# Recognizing aromatic and polar side chains on a UPF0102 protein

Aromatic rings favor a close-fitting cover, while charged and polar groups resist burial unless they find partners. A binder faces both demands on the UPF0102 protein J6V19_01925 from Rikenellaceae, where such side chains lie close together on strands and loops. The binder here is a nanobody, numbered sequentially rather than by an antibody scheme. All structures, and all verdicts on binding, come from computation rather than experiment.

Target sequence: MFDVTSIDVGSRGEDIAMEWLREQGYYIVERNWRIGHYEIDIIAQHFDTLHFVEVKTRKLGGWQSPYDSIDSRKIAALRRGALAYRNIHHTPFEIQFDLIAIVIDDHGNYTLEYTERII

Starting nanobody: QVQLVESGGGLVQAGGSLRLSCAASGSTFSIYSMGWYRQAPGKQRDFLAVILSNGATYYADSVKGRFTISRDNAKNTAYLQMNSLKVEDTAVYYCAAKYRGLGGPIYWGQGTQVTVSS

Folding the sequences together gives this model.
């Protein structure tokens, strides 16, 4: 019998965000980049800037907003992750932290909002 | 404020080479980071290469080793040297400029057609 394939809401949100960034002229350098305890959802280059993008995805009508503030522990982890990335790759880019917020409805339609410099 | 004009496009056979030029006017060229993009019919615009105002470069994996971006600030010109061209490189090629920092506008050229025949 054939499996019924399901797609996790968060994984779909990351795919949407990556494709949207490509459409805006960003070059995707890494996805789900991890070293030790640090994880960055998307790392994208755009001219002289390297964008460390957090992707938050929620279902329409849920209690939580994708715009909920990122707590201080996550902020510290993002900063340490960016430092680790810079030390490993010796990148010439300025580093910026961004948020893509995605809300998906029961029919698979979505809205996307990109907010730059959340830190 | 900066105006960009691409040149050097045309028809070339696979395996061949082309050099694109992007002449800038209307502002101080040396303060801009310069990029090259391309767009094939029915596809979104793809990043190829960037050269920062300080001379550092970065390339998309698809063209690394084949394409070289450079700049000549005395001539207000950026270049894209394209070697080992493939049919898949057929597209309109666009030059772009951006002043470094947050949220500034991207200035685009009008594009130059590159057609690679087999």
């Amino acid at each position: 019998m054939f499996d019924v394939t399901s797609i996790d809401v968060g994984s779909r949100g990351e795919d949407i965000a990556m494709e949207w960034l490509r459409e805006q002229g960003y070059y995707i350098v890494e996805r789900n980049w991890r070293i030790g305890h640090y994880e960055i959802d998307i790392i994208a280059q755009h001219f002289d800037t390297l964008h460390f993008v957090e992707v938050k995805t929620r279902k329409l009508g849920g209690w939580q907003s994708p715009y909920d503030s990122i707590d201080s522990r996550k902020i510290a982890a993002l900063r340490r992750g960016a430092l680790a990335y810079r030390n490993i790759h010796h990148t010439p880019f300025e580093i910026q932290f961004d948020l893509i917020a995605i809300v998906i409805d029961d029919h698979g339609n979505y809205t996307l909002e990109y907010t730059e410099r959340i830190i | 404020q900066v105006q960009l004009v691409e040149s050097g496009g045309g028809l070339v056979q696979a395996g061949g080479s082309l050099r694109l030029s992007c002449a800038a006017s209307g502002s101080t060229f040396s303060i801009y980071s310069m990029g090259w993009y391309r767009q094939a019919p029915g596809k979104q615009r793809d990043f190829l290469a960037v050269i920062l105002s300080n001379g550092a470069t970065y390339y998309a994996d698809s063209v690394k080793g084949r394409f070289t971006i450079s700049r000549d600030n005395a001539k207000n010109t950026a270049y894209l040297q394209m070697n080992s061209l493939k049919v898949e490189d057929t597209a309109v090629y666009y030059c772009a400029a951006k002043y470094r920092g947050l949220g500034g506008p991207i200035y685009w050229g009008q594009g130059t057609q590159v057609t690679v025949s087999s």

Initially, the nanobody's framework Tyr37, CDR2 Val50 and CDR3 Ala96, Lys98 and Ile106 surround the target's Phe47. CDR2 also covers target Pro92 and Phe93, while framework residues meet target Tyr27 and Glu19. Every replacement is made in the nanobody, starting from the running best.

## The CDR3 loop

The first round makes Arg100Lys/Leu102Ser in CDR3, where Arg100 grazes target Asp48 and Leu102 rests against target Arg117. Computed binding goes up, and the pair is carried forward. Lys100 stays peripheral, while Ser102 hydrogen-bonds to target Gln96 and Glu116. A hydroxyl plausibly suits this polar patch, although neither replacement can be credited separately.

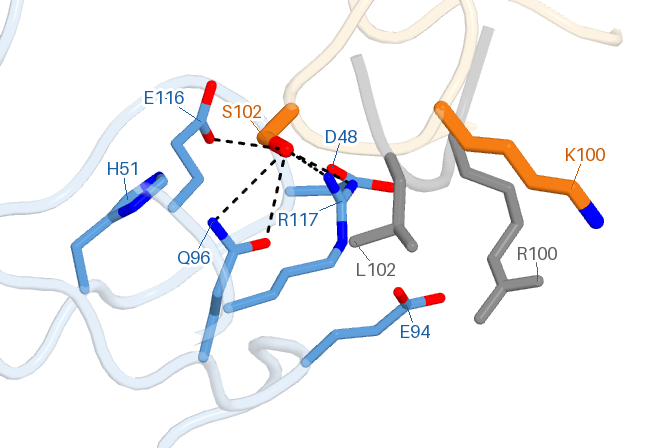
Arg100Lys/Leu102Ser near target Asp48, Gln96, Glu116 and Arg117, with old side chains gray, new ones orange and target residues blue. Here and below, any dashes link polar atoms that lie close in one sampled model; only those that persist from model to model count as bonds in the text.

## CDR1 and CDR2 around the target's aromatic rings

Gly35Asn adds a side chain in CDR1, where glycine scarcely reaches target Phe47. The replacement is predicted to be harmless but no improvement, and is not kept. Asn35 lies against the ring and nanobody Val50 reaches target Phe93, but nanobody Lys98 loses target His46, perhaps offsetting the gains.

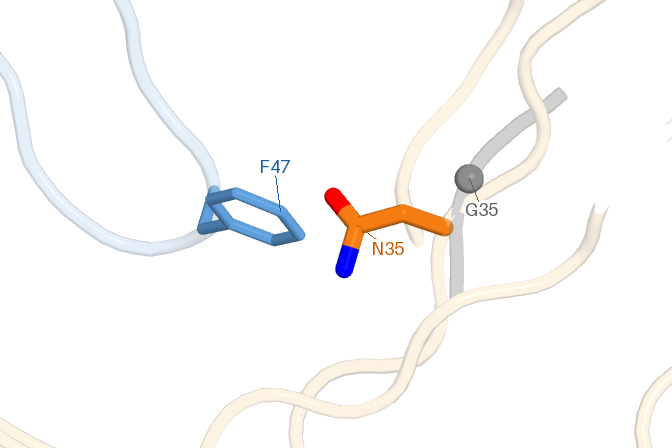
Gly35Asn beside target Phe47.

Gly35Asn/Ser53Asn couples that replacement with one at a CDR2 serine that has no lasting target contact. Computed binding is essentially unchanged, and the running best stands. Asn53 also stays clear of the target. Asn35 again meets target Phe47, and nanobody Lys98 trades target His46 for a salt bridge with Asp48, without evident benefit.

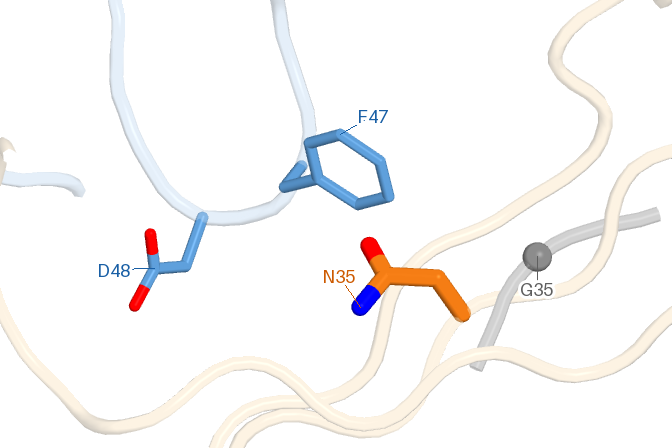
Gly35Asn with target Phe47 and Asp48.

Next comes Met34Ile/Gly35Asn/Tyr58Leu. Met34 in CDR1 has no steady target contact, Gly35 skims target Phe47, and Tyr58 in CDR2 spans target Tyr27, Val29, Gln45 and Phe93. This variant is predicted to bind better and becomes the running best. Asn35 meets Phe47, Leu58 keeps Tyr27 and Phe93, and Ile34 remains off the interface. Since Asn35 alone was neutral, the gain may reflect leucine's fit between the rings, an internal effect of Ile34, or the combination.

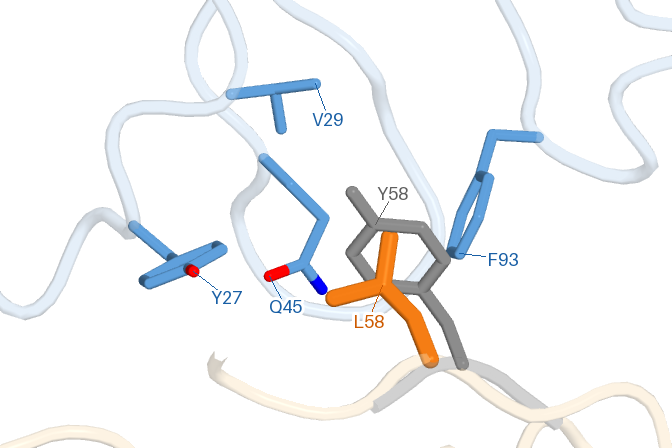
Tyr58Leu among target Tyr27, Val29, Gln45 and Phe93.

Leu52Trp/Leu58Tyr enlarges two CDR2 residues, Leu52 against target Asp48, Pro92 and Phe93, and Leu58 against target Tyr27 and Phe93. Computed binding goes down sharply, and the pair is dropped. No reliable docking arrangement emerges. Tyrosine was accommodated at 58 earlier, so crowding by tryptophan is the likelier cause, though it is not isolated.

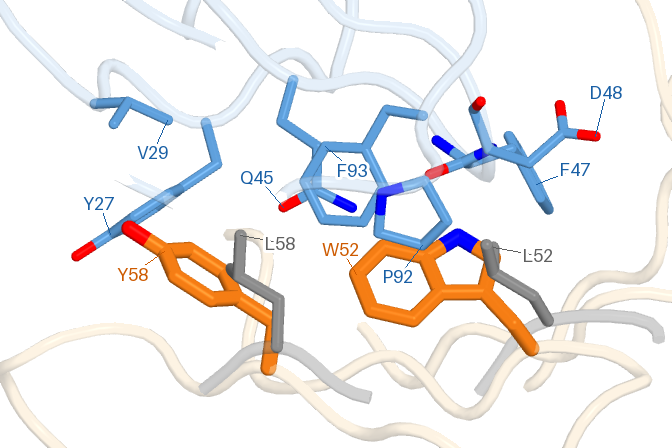
Leu52Trp/Leu58Tyr with target Tyr27, Asp48, Pro92 and Phe93.

Asn35Glu puts a charge where the amide lies against target Phe47. It is predicted to be harmful and is discarded. Glu35 keeps the ring contact and hydrogen-bonds to target Gln45 and the Phe47 backbone, but these bonds probably fail to repay the cost of stripping water from a carboxylate.

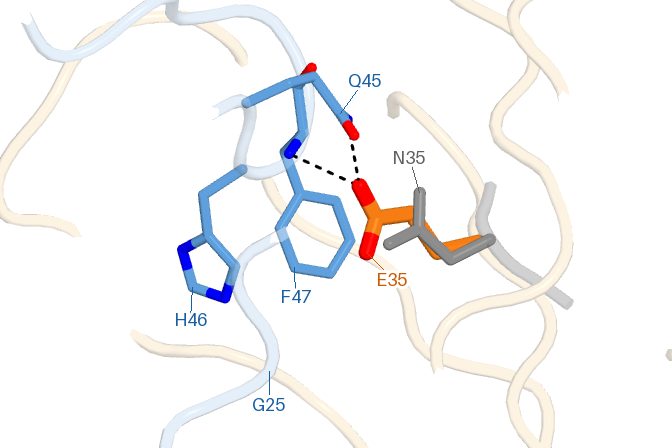
Asn35Glu near target Gln45 and Phe47.

## The surroundings of target Phe47 and Asp48

Val50Arg/Ser102Asn alters a CDR2 valine touching target Phe47 and Phe93, and the serine now bonded to target Gln96, Glu116 and Arg117. The variant is predicted to bind far worse and is set aside. Its placement on the target is uncertain. A long, charged arginine in a nonpolar spot is a plausible cause, but Asn102 may contribute.

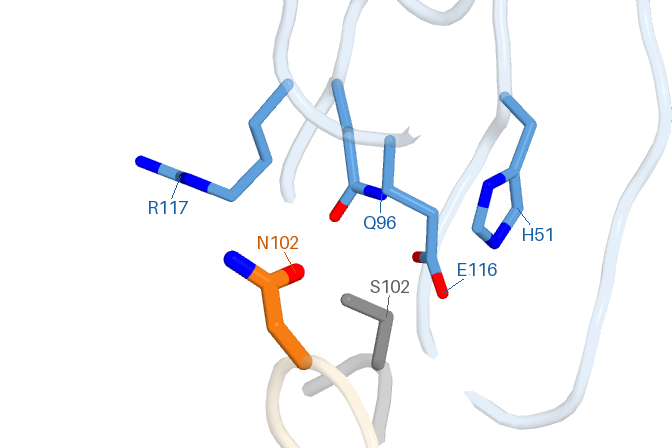
Ser102Asn near target Gln96, Glu116 and Arg117.

In Asn35Gly/Leu52Ile/Lys100Ser, the outgoing Asn35 touches target Phe47, Leu52 covers target Asp48, Pro92 and Phe93, and Lys100 brushes Asp48. Computed binding holds roughly level, so the running best remains. Ser100 gains a hydrogen bond to Asp48, while Gly35 nearly loses Phe47 and Ile52 loses Pro92. These shifts may cancel, or each may matter little.

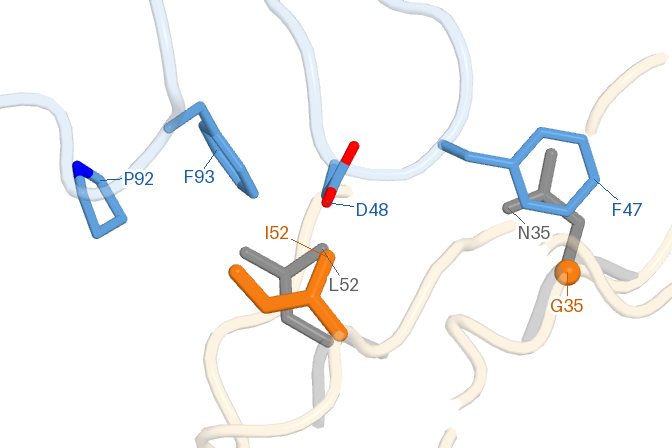
Leu52Ile and Asn35Gly around target Phe47, Asp48, Pro92 and Phe93.

Ile106Gly removes a CDR3 side chain that leans on target Phe47. Computed binding goes down, and isoleucine stays. Gly106 makes no steady contact, and nanobody Ser33 also loses the ring, although Lys100 finds a salt bridge with target Glu94. Lost nonpolar cover and a more flexible loop could both explain the decline.

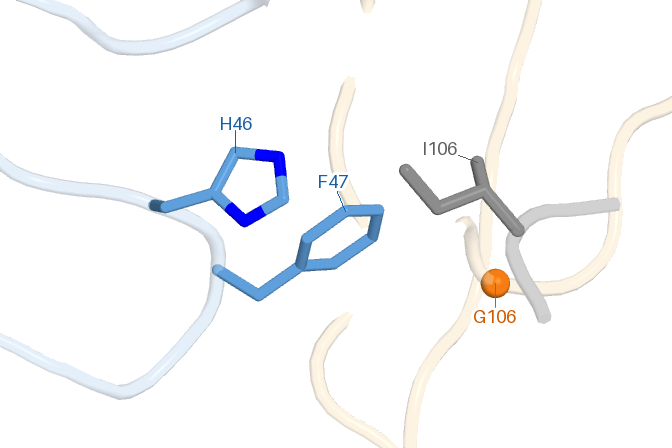
Ile106Gly beside target His46 and Phe47.

Leu52Ala shortens the CDR2 residue lying across target Asp48, Pro92 and Phe93. The replacement is predicted to be helpful and joins the running best. Ala52 retains only Asp48, but nanobody Ser33 now also reaches Asp48 and nanobody Ala56 reaches Phe93. Although some contacts elsewhere disappear, less bulk may let the neighbors settle closer, consistent with the earlier tryptophan variant.

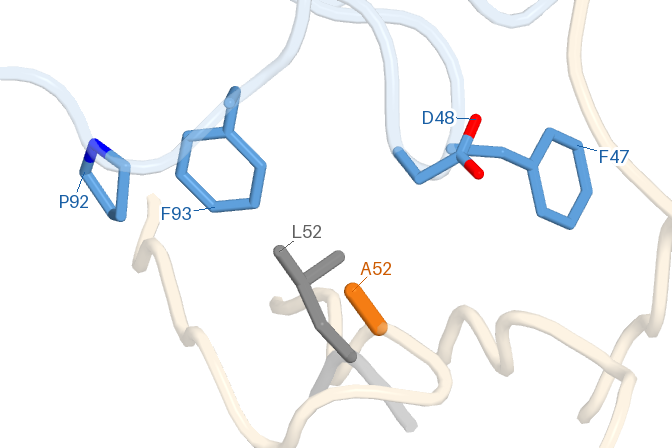
Leu52Ala with target Phe47, Asp48, Pro92 and Phe93.

Asn35Ile exchanges the amide against target Phe47 for a branched hydrocarbon. Computed binding falls steeply, and asparagine is retained. Ile35 still touches the ring, but nanobody Ser33 loses it, and nanobody Tyr37 shifts toward it, giving up a hydrogen bond to the target Gly25 backbone. The branched shape seems to disturb a tight fit.

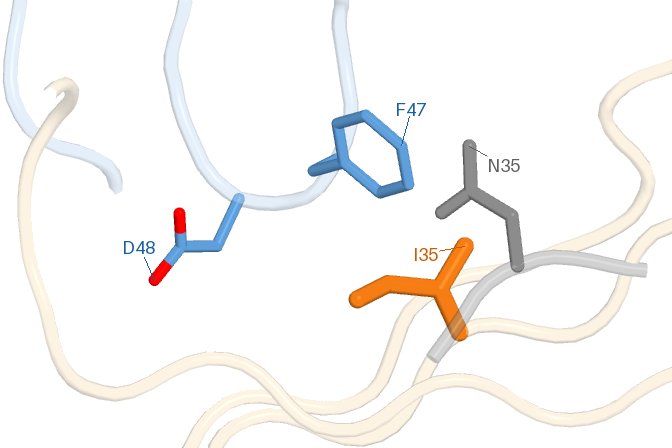
Asn35Ile beside target Phe47 and Asp48.

## The outer reaches of CDR2 and CDR3

Asn54Trp enlarges a CDR2 residue that only brushes target Pro92. The prediction is for about equal binding, and the replacement is not adopted. Trp54 spreads over target Asp48, Phe93 and Glu94 and hydrogen-bonds to the Pro92 backbone. The contacts do not explain why this brings no gain.

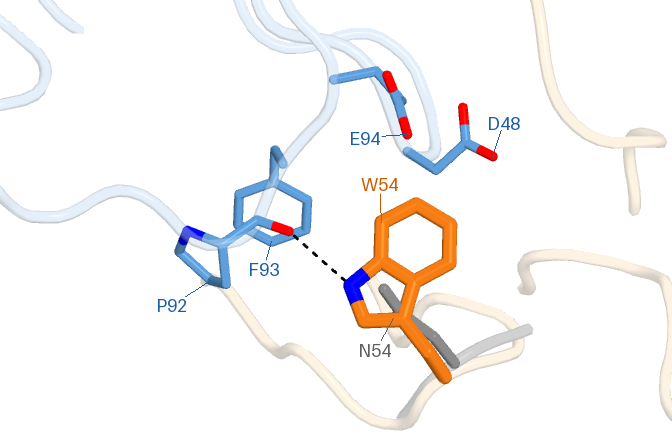
Asn54Trp with target Asp48, Pro92, Phe93 and Glu94.

Ser102Leu restores the original residue where serine now touches target Glu116 and hydrogen-bonds to Arg117. It is predicted to be harmless, and serine stays. Leu102 lies against both residues, so the hydrogen bond appears dispensable here, which cautions against crediting serine alone for the first round.

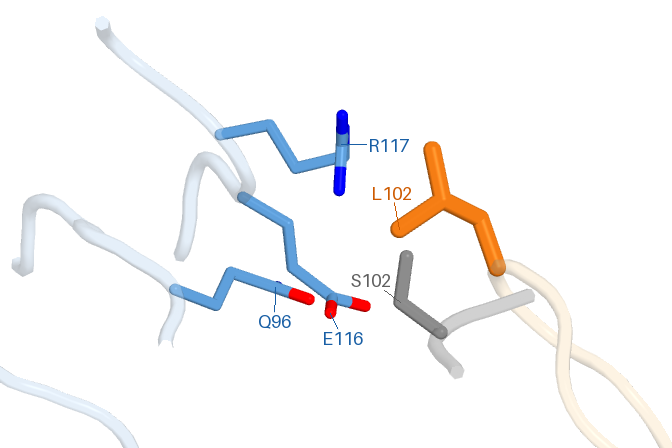
Ser102Leu near target Gln96, Glu116 and Arg117.

Ala56Gly/Leu58Lys/Ser102Asp changes CDR2 Ala56, on target Pro92 and Phe93, along with Leu58, on target Tyr27, Gln45 and Phe93, and Ser102, by target Glu116 and Arg117. The variant is predicted to bind much worse and is abandoned. The modelling settles on no dependable complex. Lost nonpolar cover, a charge between aromatic rings and repulsion from Glu116 are all possible causes.

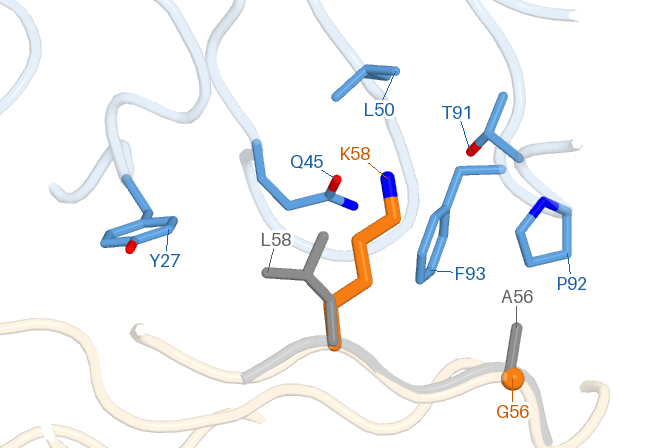
Leu58Lys and Ala56Gly, laid onto the earlier design's pose, near target Tyr27, Gln45, Pro92 and Phe93.

## The central ring and its periphery

Ser33Asn/Ala96Leu/Ile106Val replaces CDR1 and CDR3 residues that all touch target Phe47; Ser33 also hydrogen-bonds to the target Asp48 backbone. Computed binding goes down heavily, and none is kept. Leu96 and Val106 still meet the ring, while Asn33 leaves it and bonds to Asp48. Framework Tyr37 and Gln44 lose their hydrogen bonds to target Gly25 and Glu19. Added bulk may displace the nanobody, though no single replacement can be blamed.

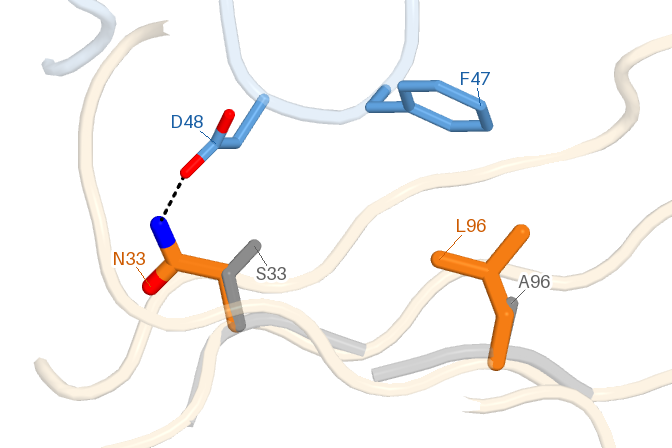
Ser33Asn and Ala96Leu near target Phe47 and Asp48, with the old binder laid onto the new pose.

Thr57Tyr concerns a CDR2 residue at the fringe of target Phe93. Computed binding stays much the same, and threonine remains. Tyrosine makes equally little contact, probably because this side chain points away from the target.

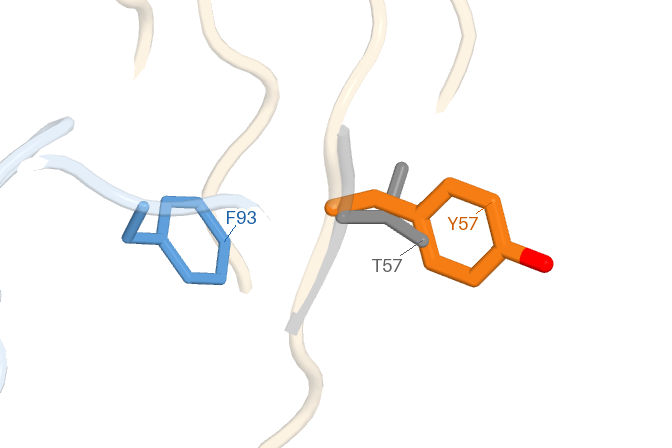
Thr57Tyr near target Phe93.

Ser102Ala removes the hydroxyl from the residue touching target Glu116 and bonded to Arg117. The replacement is predicted to be neutral and is not taken up. Ala102 simply rests against Arg117, again suggesting that this hydrogen bond adds little.

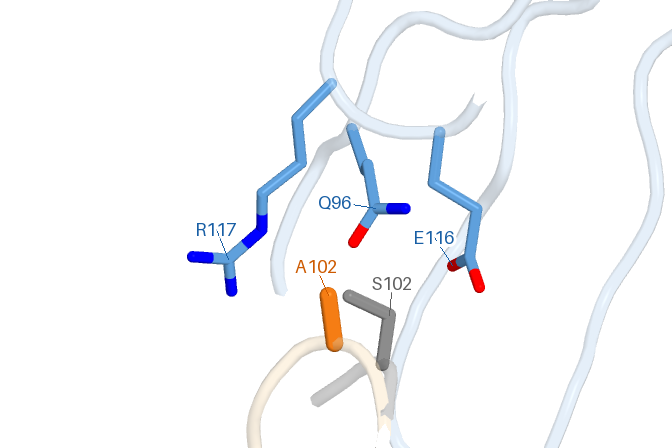
Ser102Ala near target Gln96, Glu116 and Arg117.

Asn35Tyr introduces an aromatic ring where asparagine meets target Phe47. It is predicted to be severely harmful and is rejected. No trustworthy binding geometry is found. Together with the glutamate and isoleucine results, this suggests a confined space that accepts only small, uncharged residues of suitable shape.

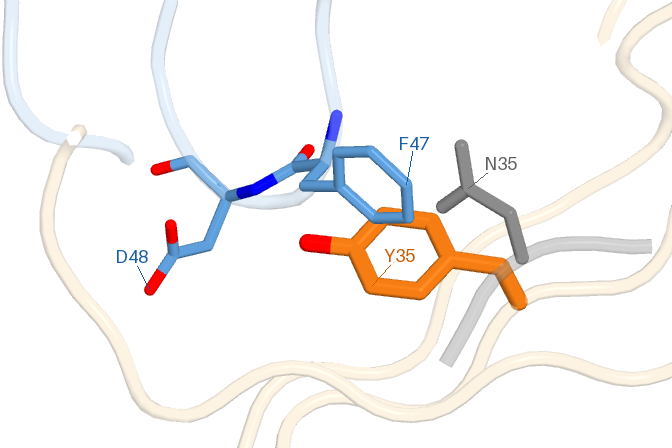
Asn35Tyr beside target Phe47 and Asp48.

## What the site asks of a binder

The best design overall carries Met34Ile/Gly35Asn/Leu52Ala/Tyr58Leu/Arg100Lys/Leu102Ser. It is predicted to bind far better than the starting nanobody, with a confidently modelled interface.

Final nanobody: QVQLVESGGGLVQAGGSLRLSCAASGSTFSIYSINWYRQAPGKQRDFLAVIASNGATLYADSVKGRFTISRDNAKNTAYLQMNSLKVEDTAVYYCAAKYKGSGGPIYWGQGTQVTVSS

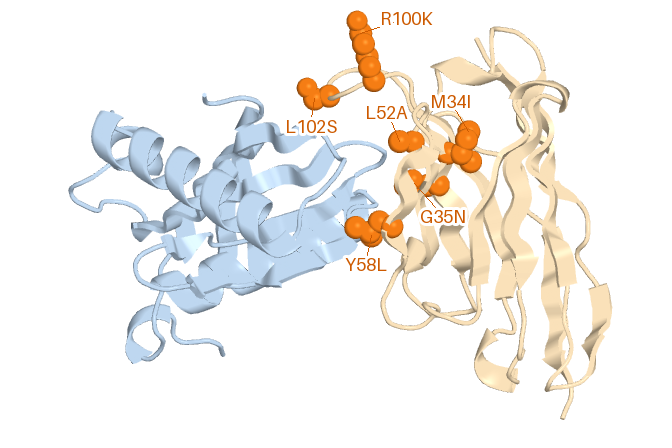
The final complex, with the target pale blue, the binder pale orange and side chains that differ from the start as orange spheres.

The predictions favor a close, largely uncharged enclosure for target Phe47, formed by nanobody Ser33, Asn35, Val50, Ala96, Lys98 and Ile106. Position 35 accepts asparagine or glycine, and 106 benefits from its hydrophobic side chain. In CDR2, alanine is preferred at 52, while Ala56 and Leu58 give nonpolar cover to target Pro92, Phe93 and Tyr27. Framework hydrogen bonds from Tyr37 to target Gly25 and from Gln44 to target Glu19 appear worth preserving, since their loss accompanies large predicted declines.

Nanobody positions 54 and 57 tolerate aromatic rings without gain, and 102 takes serine, alanine or leucine about equally. The predictions argue against glutamate, isoleucine or tyrosine at 35 and glycine at 106. Less certainly, because these were tried only in combinations, they also discourage bulk at 52 or 96 and charge at 50 or 58.